# Designing a nanobody against an ArsR family regulator

The target is an ArsR family transcriptional regulator from Candidatus Bathyarchaeota archaeon.

Target sequence: MNKLQEEDVLISIEDILSSRGRVRILKLLLEQEELNISAIMHKCALNYSAVVYHLGKLVEAGLVKEKRFGKIRIFKIDKNNPVNILLSRVFESLNRIDSSEYKVNDRY

Starting nanobody, numbered sequentially along the chain: QVQLVESGGGLVQPGGRLRLSCAASGFTSNSYLMQWYRQSPGTERELVAAIYQSVDFIDYGDSVKGRFTISRDNAKTTVYLEMNSLKPEDTATYYCSAMEDSGEYWGRGTQVTVSS

The predicted pose of the binder on its target:
Amino acid sequence: MNKLQEEDVLISIEDILSSRGRVRILKLLLEQEELNISAIMHKCALNYSAVVYHLGKLVEAGLVKEKRFGKIRIFKIDKNNPVNILLSRVFESLNRIDSSEYKVNDRY
Amino acid sequence: QVQLVESGGGLVQPGGRLRLSCAASGFTSNSYLMQWYRQSPGTERELVAAIYQSVDFIDYGDSVKGRFTISRDNAKTTVYLEMNSLKPEDTATYYCSAMEDSGEYWGRGTQVTVSS
């Protein structure tokens, strides 16, 4: 039984965003909402220990929750966490900028 | 600065039990993963169990699930591995490991030998 302790947990965005691997996992979960560990390992090209560590940190921060269905472990974005809402908007906006005509390259 | 010290290894008969301990120091918070790995001569290192220190986030290797239990003390300075129903195949050097953003840390290991 996990209790939500948002008032006792200080979310450090610098800590969350300080690892490329963790940002990749968070972005993936914001896009696909929920995945198991094997799918995260494959899609992010990370080994088991790295994925478990990063998921632990995301769960600690209140951004991700673990759901269990018997032996199946699913990790899900917490849609009601305002940090996730803001991060989702940031990633969506950056995707639009990457697709924009003002993005500079040699062929432009 | 980070130090991990294992203890509790030894010689035990098949079917027996042991409790390994890993004393951790030098961490500034509980935002890290603790793991037990084991290695027999001529084999690759194998995950045994993992626990994230600040939340209830635990996993086990398939070969030990149901027989081994990982836990921590209330102060979160010591991680334990309770090993039950030990088999000769469990004979290995058991290593405590920690992972955080700054890197991965390893203890020196403790020997567990399951033999009659």

All structures and substitution outcomes here are computational predictions rather than measurements.

## Candidate 1

Problem: The starting nanobody is the first template, the design to beat. What does Y52D in its CDR2 do?

Solution: Y52D is computed to be strongly unfavorable. Binder Y52 lies against target Y53, G56, K57 and E60 and hydrogen-bonds to E60, whereas the candidate has no reliable predicted placement. Aspartate probably covers too little of this helix and brings negative charge near E60.

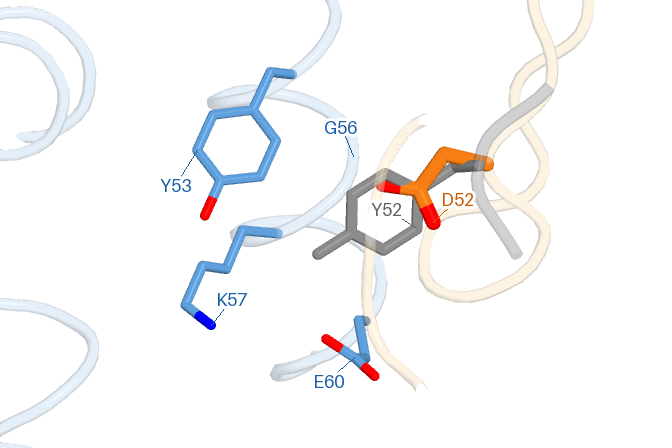
Y52D, with the old side chain in gray, the new one in orange, and target Y53, G56, K57 and E60 in blue. Only one of the repeated predictions is pictured each time, with dashes for its possible hydrogen bonds; the discussion ignores those that don't recur across predictions.

## Candidate 2

Problem: How does D101F, in CDR3, compare with the template?

Solution: The computed effect is highly unfavorable. Binder D101 forms a salt bridge with target R22, rests against target Y53, and hydrogen-bonds to it through both backbone and side chain. Phenylalanine has neither charge nor a polar side chain, which may explain why the complex becomes uncertain.

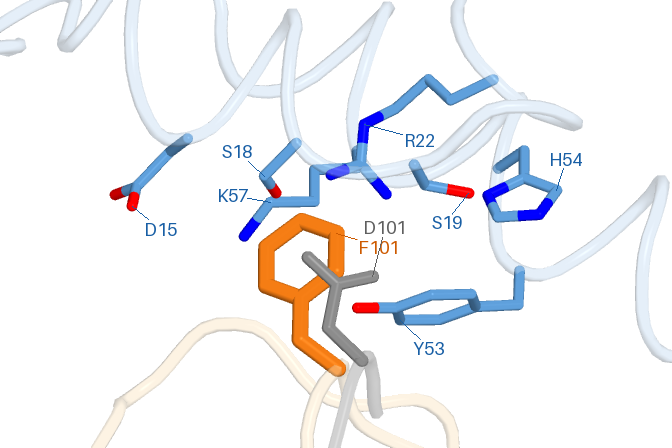
D101F, shown with target residues including D15, R22, Y53 and K57.

## Candidate 3

Problem: What happens when Y52R puts a positive charge in CDR2?

Solution: Y52R is computed to be unfavorable, so the template stays. Arginine makes a salt bridge with target E60, hydrogen-bonds to the backbone of Y53 and touches G56, but gives up tyrosine's packing against Y53, K57 and E60. Binder S54 also loses its hydrogen bond to E60, V55 its packing against E60, and F57 its contact with target F75. The new charge pair apparently cannot repay these losses.

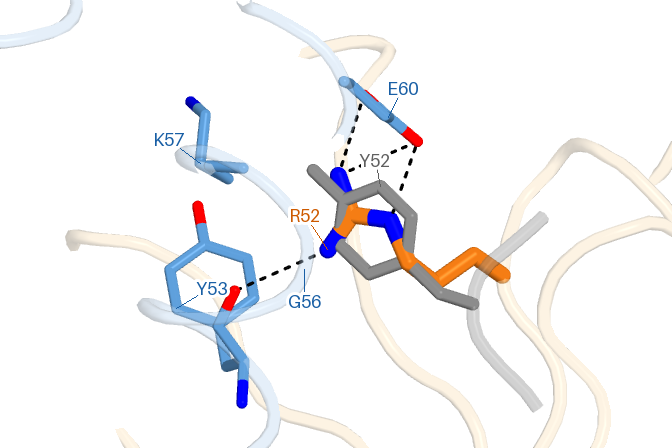
Y52R alongside target Y53, G56, K57 and E60.

## Candidate 4

Problem: Q35W places a large aromatic group in CDR1. How does it fare?

Solution: This substitution is computed to be unfavorable. Binder Q35 hydrogen-bonds to target S49, and with tryptophan the nanobody cannot be placed with confidence. The rigid indole plausibly fits poorly where a slender amide meets a small hydroxyl group.

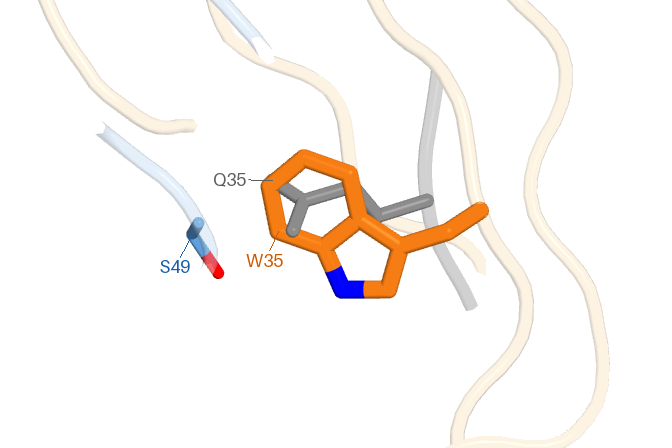
Q35W with target S49.

## Candidate 5

Problem: What follows from adding a hydroxyl group in CDR2 through F57Y?

Solution: The result is computed to be very unfavorable. Binder F57 sits on a nonpolar patch formed by target V52, L55, G56 and F75. No dependable arrangement emerges with tyrosine, perhaps because the hydroxyl crowds the patch or is costly to bury there.

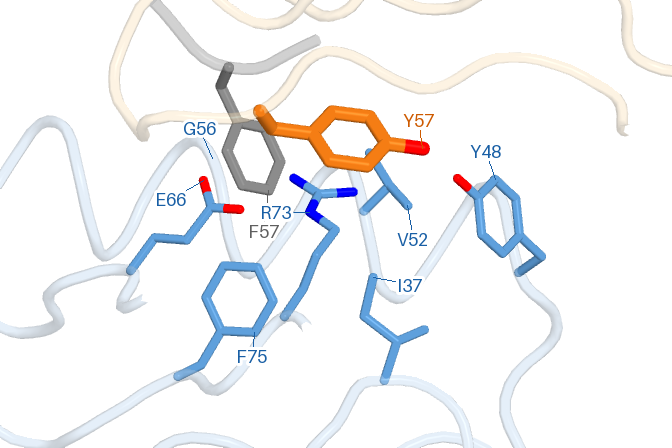
F57Y, shown with target residues including V52, G56 and F75.

## Candidate 6

Problem: How does the template respond to S31I in CDR1?

Solution: S31I is computed to be strongly unfavorable. Binder S31 donates a hydrogen bond to target E60, and the candidate's position on the target is unresolved. Isoleucine likely hurts by offering hydrocarbon to a carboxylate that had a hydroxyl partner.

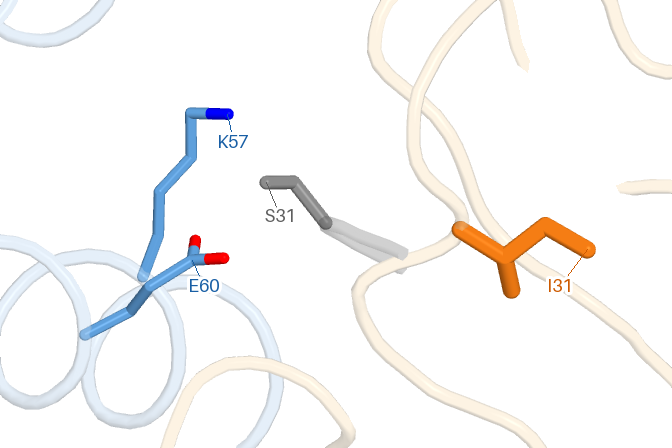
S31I with target K57 and E60.

## Candidate 7

Problem: L33I exchanges a CDR1 residue for its isomer. What is the effect?

Solution: It is computed to be highly unfavorable. Binder L33 nestles against target V52 and Y53, while isoleucine yields no trustworthy complex. Both residues are hydrophobic and equal in size, so shape seems to matter: branching closer to the backbone may spoil the fit.

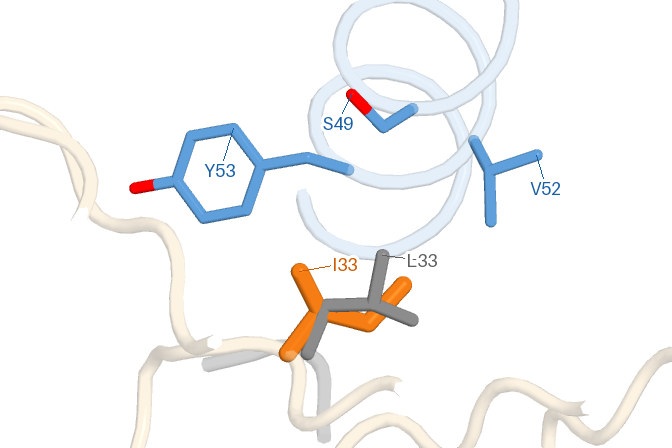
L33I beside target S49, V52 and Y53.

## Candidate 8

Problem: What does L33Y do at the same CDR1 position?

Solution: Tyrosine is also computed to be highly unfavorable. Leucine's packing against target V52 and Y53 gives way to an uncertain interface. Taken with L33I, this suggests a space matched to leucine that accepts neither different branching nor a larger ring.

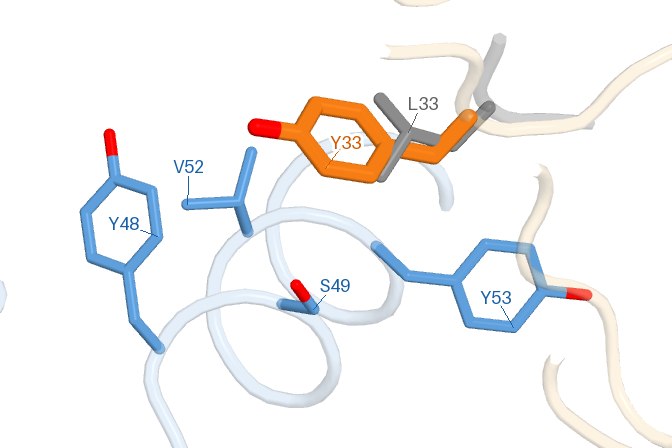
L33Y with target Y48, S49, V52 and Y53.

## Candidate 9

Problem: How does I58Y, in CDR2, compare with the template?

Solution: I58Y is computed to be favorable, and this candidate becomes the template. Binder I58 only grazes target R68 and R73, whereas Y58 makes a backbone hydrogen bond to R73. Because that bond does not use the ring, tyrosine may help indirectly, by adjusting how this stretch of CDR2 meets the target's strands.

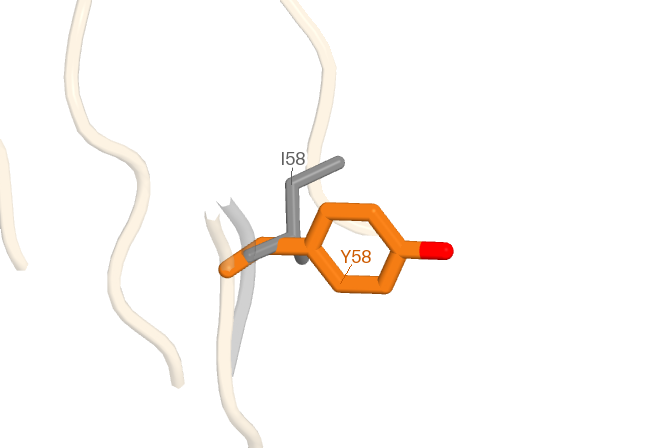
I58Y, with no target residue near enough to be drawn.

## Candidate 10

Problem: With I58Y in the template, what does D101I in CDR3 do?

Solution: The substitution is computed to be very unfavorable. Binder D101 lies near the like-charged target D15, but it also has its salt bridge to R22 and hydrogen bonds to Y53. Isoleucine leaves the docking in doubt. As with D101F, losing those polar bonds appears to outweigh any relief from repulsion.

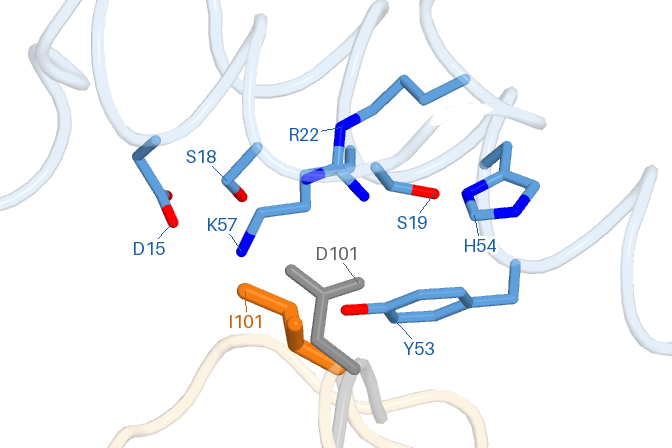
D101I, shown with target residues including D15, R22, Y53 and K57.

## Candidate 11

Problem: S31D introduces an acid into CDR1. What is the outcome?

Solution: The computed outcome is strongly unfavorable. Serine's hydrogen bond to target E60 has no clear successor, since the candidate cannot be reliably positioned. Aspartate may repel E60 and, like isoleucine, lacks a side-chain donor for it.

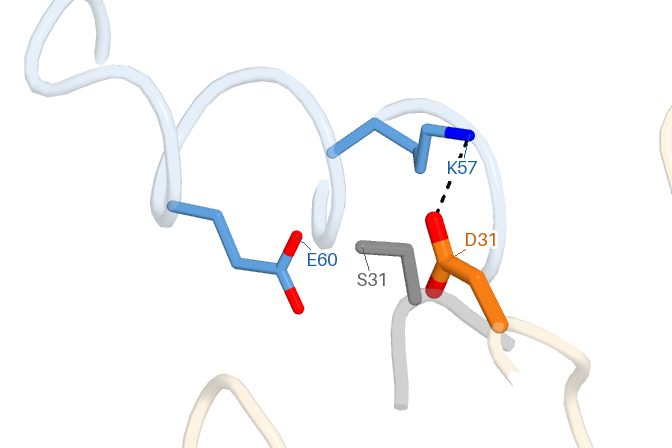
S31D alongside target K57 and E60.

## Candidate 12

Problem: How does M99N, in CDR3, fare?

Solution: M99N is computed to be highly unfavorable. Binder M99 lies across target S49, A50 and Y53, and asparagine gives no well-defined complex. A short polar amide probably cannot span the surface that methionine covers.

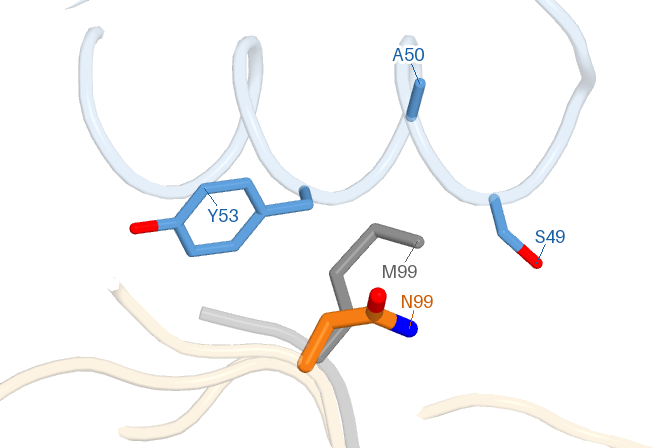
M99N with target S49, A50 and Y53.

## Candidate 13

Problem: What happens when Y52Q places a neutral amide in CDR2?

Solution: Glutamine is computed to be very unfavorable. It could in principle hydrogen-bond to target E60 as tyrosine does, yet no convincing interface is predicted. With aspartate and arginine also falling short, the ring's broad contact with target Y53, G56, K57 and E60 looks important.

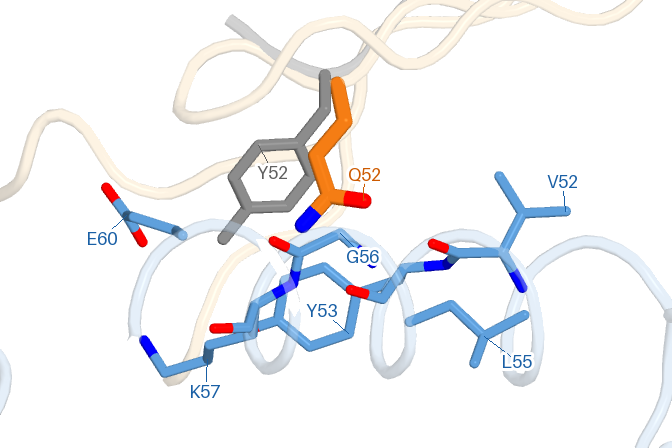
Y52Q, shown with target residues including Y53, G56, K57 and E60.

## Candidate 14

Problem: What is the effect of F57G in CDR2?

Solution: F57G is computed to be strongly unfavorable. Glycine has no side chain to replace phenylalanine against target V52, L55, G56 and F75, and the nanobody's placement becomes unreliable. An uncovered nonpolar patch is a likely cause, possibly compounded by a looser backbone.

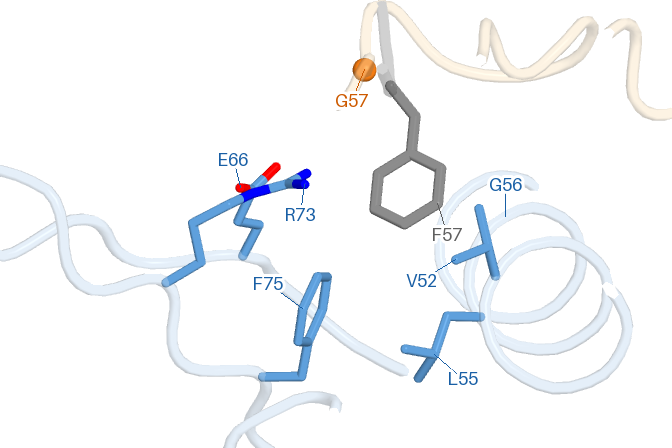
F57G, shown with target residues including V52, L55, G56 and F75.

## Candidate 15

Problem: How does the template respond to F57M at that CDR2 position?

Solution: Methionine is computed to be favorable, and F57M joins I58Y in the template. M57 covers target V52, L55, G56 and F75 just as phenylalanine does, although binder D59 stops packing against target Y48. The contacts alone do not explain the gain. A flexible nonpolar chain may settle into the patch better than either ring while supplying the bulk that glycine lacks.

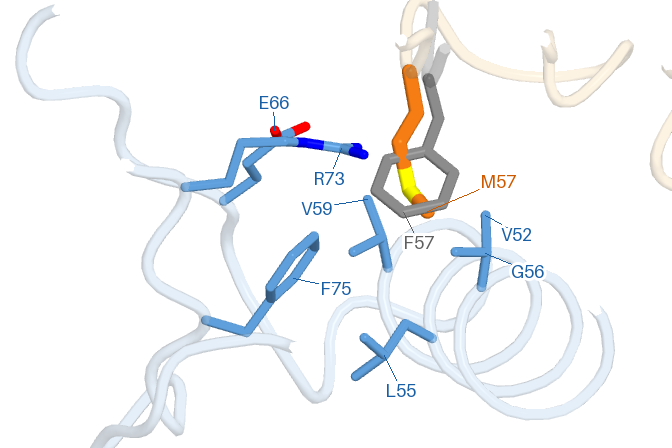
F57M among target residues including V52, L55, G56, V59 and F75.

## Candidate 16

Problem: What does S54G in CDR2 do to the I58Y/F57M template?

Solution: The change is computed to be highly unfavorable. Binder S54 touches target E60 and hydrogen-bonds to it, while the glycine candidate finds no dependable position. Loss of the hydroxyl, extra loop flexibility or both could be responsible.

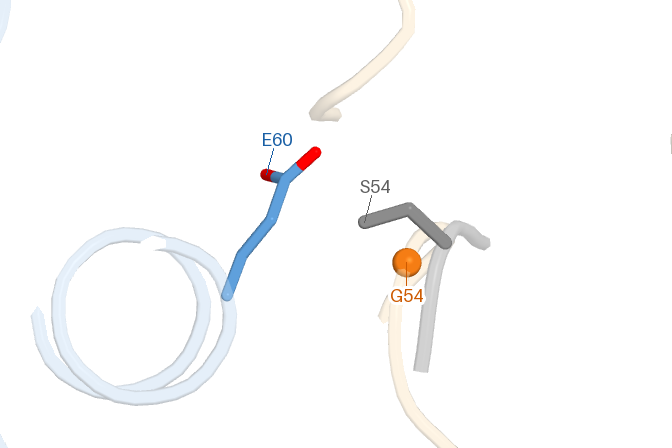
S54G with target E60.

## Candidate 17

Problem: Y32E replaces a CDR1 ring with an acid. How does it fare?

Solution: Y32E is computed to be very unfavorable. Binder Y32 makes only glancing contact with target Y53, so direct contacts do not explain why the complex becomes uncertain. The ring may support the nanobody's loops, or the added charge may be poorly tolerated.

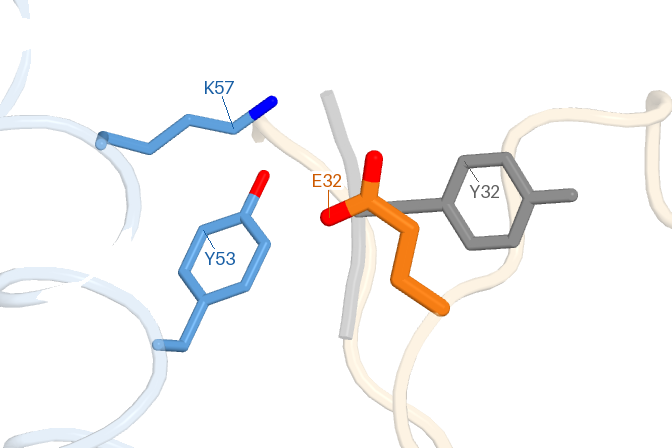
Y32E alongside target Y53 and K57.

## Candidate 18

Problem: What follows from M99L in CDR3?

Solution: Leucine is computed to be strongly unfavorable. Methionine rests against target S49, A50 and Y53, but no reliable contacts can be assigned to its replacement. Hydrophobicity alone seems insufficient, since leucine, like asparagine, is branched and has less reach.

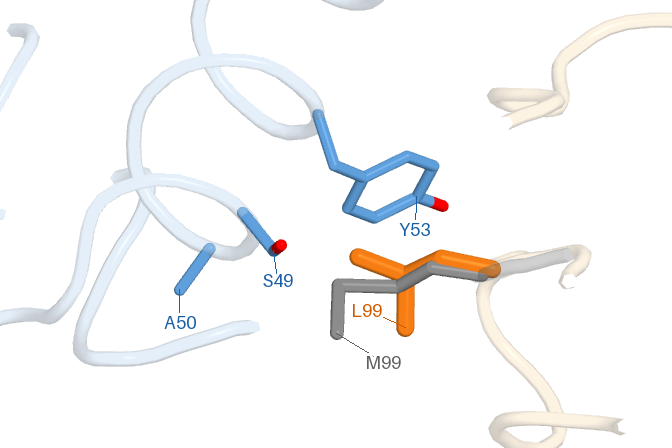
M99L with target S49, A50 and Y53.

## Candidate 19

Problem: What does M99Y do at the same CDR3 position?

Solution: M99Y is computed to be favorable and enters the template. Y99 contacts target S49, A50 and Y53, the same partners as methionine, so no new partner accounts for the gain. Tyrosine plausibly provides the reach that asparagine and leucine lack, along with a broad face for packing.

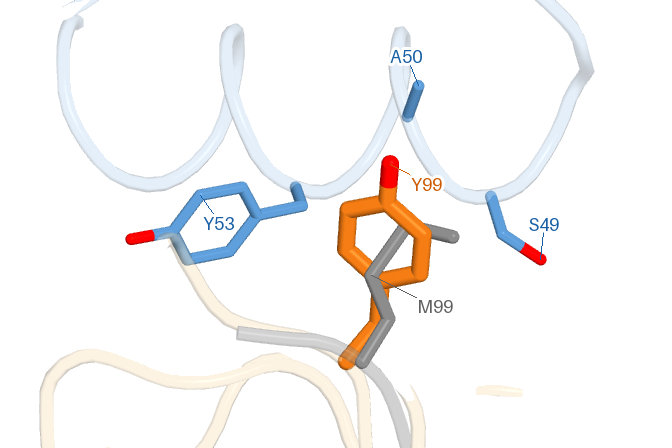
M99Y beside target S49, A50 and Y53.

## The final design

The best design carries F57M/I58Y/M99Y. It is computed to be far more favorable than the starting nanobody, and its interface is predicted with moderate confidence.

Final sequence: QVQLVESGGGLVQPGGRLRLSCAASGFTSNSYLMQWYRQSPGTERELVAAIYQSVDMYDYGDSVKGRFTISRDNAKTTVYLEMNSLKPEDTATYYCSAYEDSGEYWGRGTQVTVSS

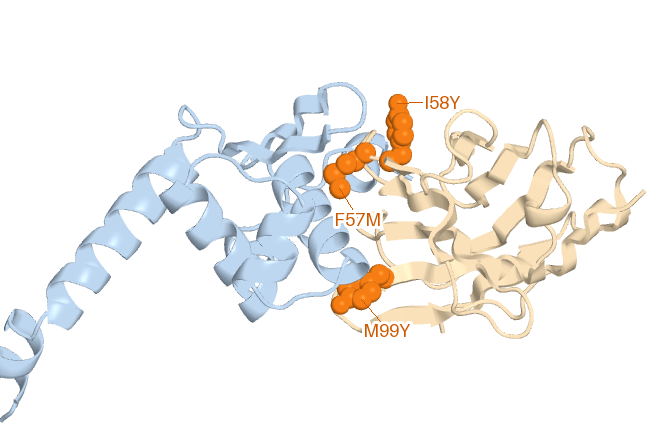
The whole final complex, with the target in pale blue, the binder in pale orange and the side chains changed by F57M/I58Y/M99Y as orange spheres.

## What this target wants from a binder

The predictions favor closely fitted packing along the target helix that runs from Y48 to E60. Binder position 33 does best with leucine, against target V52 and Y53, and position 52 with tyrosine, which combines packing with hydrogen bonding. Position 57 favors a sizeable nonpolar side chain, with methionine ahead of phenylalanine and also reaching target V59 in the final model. Position 99 appears to need reach across target S49, A50 and Y53, with tyrosine ahead of methionine.

Around this packing, the predictions favor keeping polar partners: binder S31, Y52 and S54 for target E60, and binder Q35 for target S49. Aspartate is preferred at binder position 101, where it hydrogen-bonds to target Y53 and, in the final model, pairs with both R22 and K57. Tyrosine is favored at position 58, although its backbone bond shifts from target R73 to R68 in the final model. Binder Y37, L47, V55, D59 and E100 also contact the target, but their preferences are untested.

The predictions argue against acids at binder positions 31, 32 and 52, removing donors around target E60, hydrophobic replacements at 101 and tryptophan at 35. They also disfavor glycine or tyrosine at 57, isoleucine or tyrosine at 33, and shorter branched side chains at 99. Chemical similarity is a poor guide on this surface, where L33I, F57Y and M99L all look conservative and are all computed to be strongly unfavorable.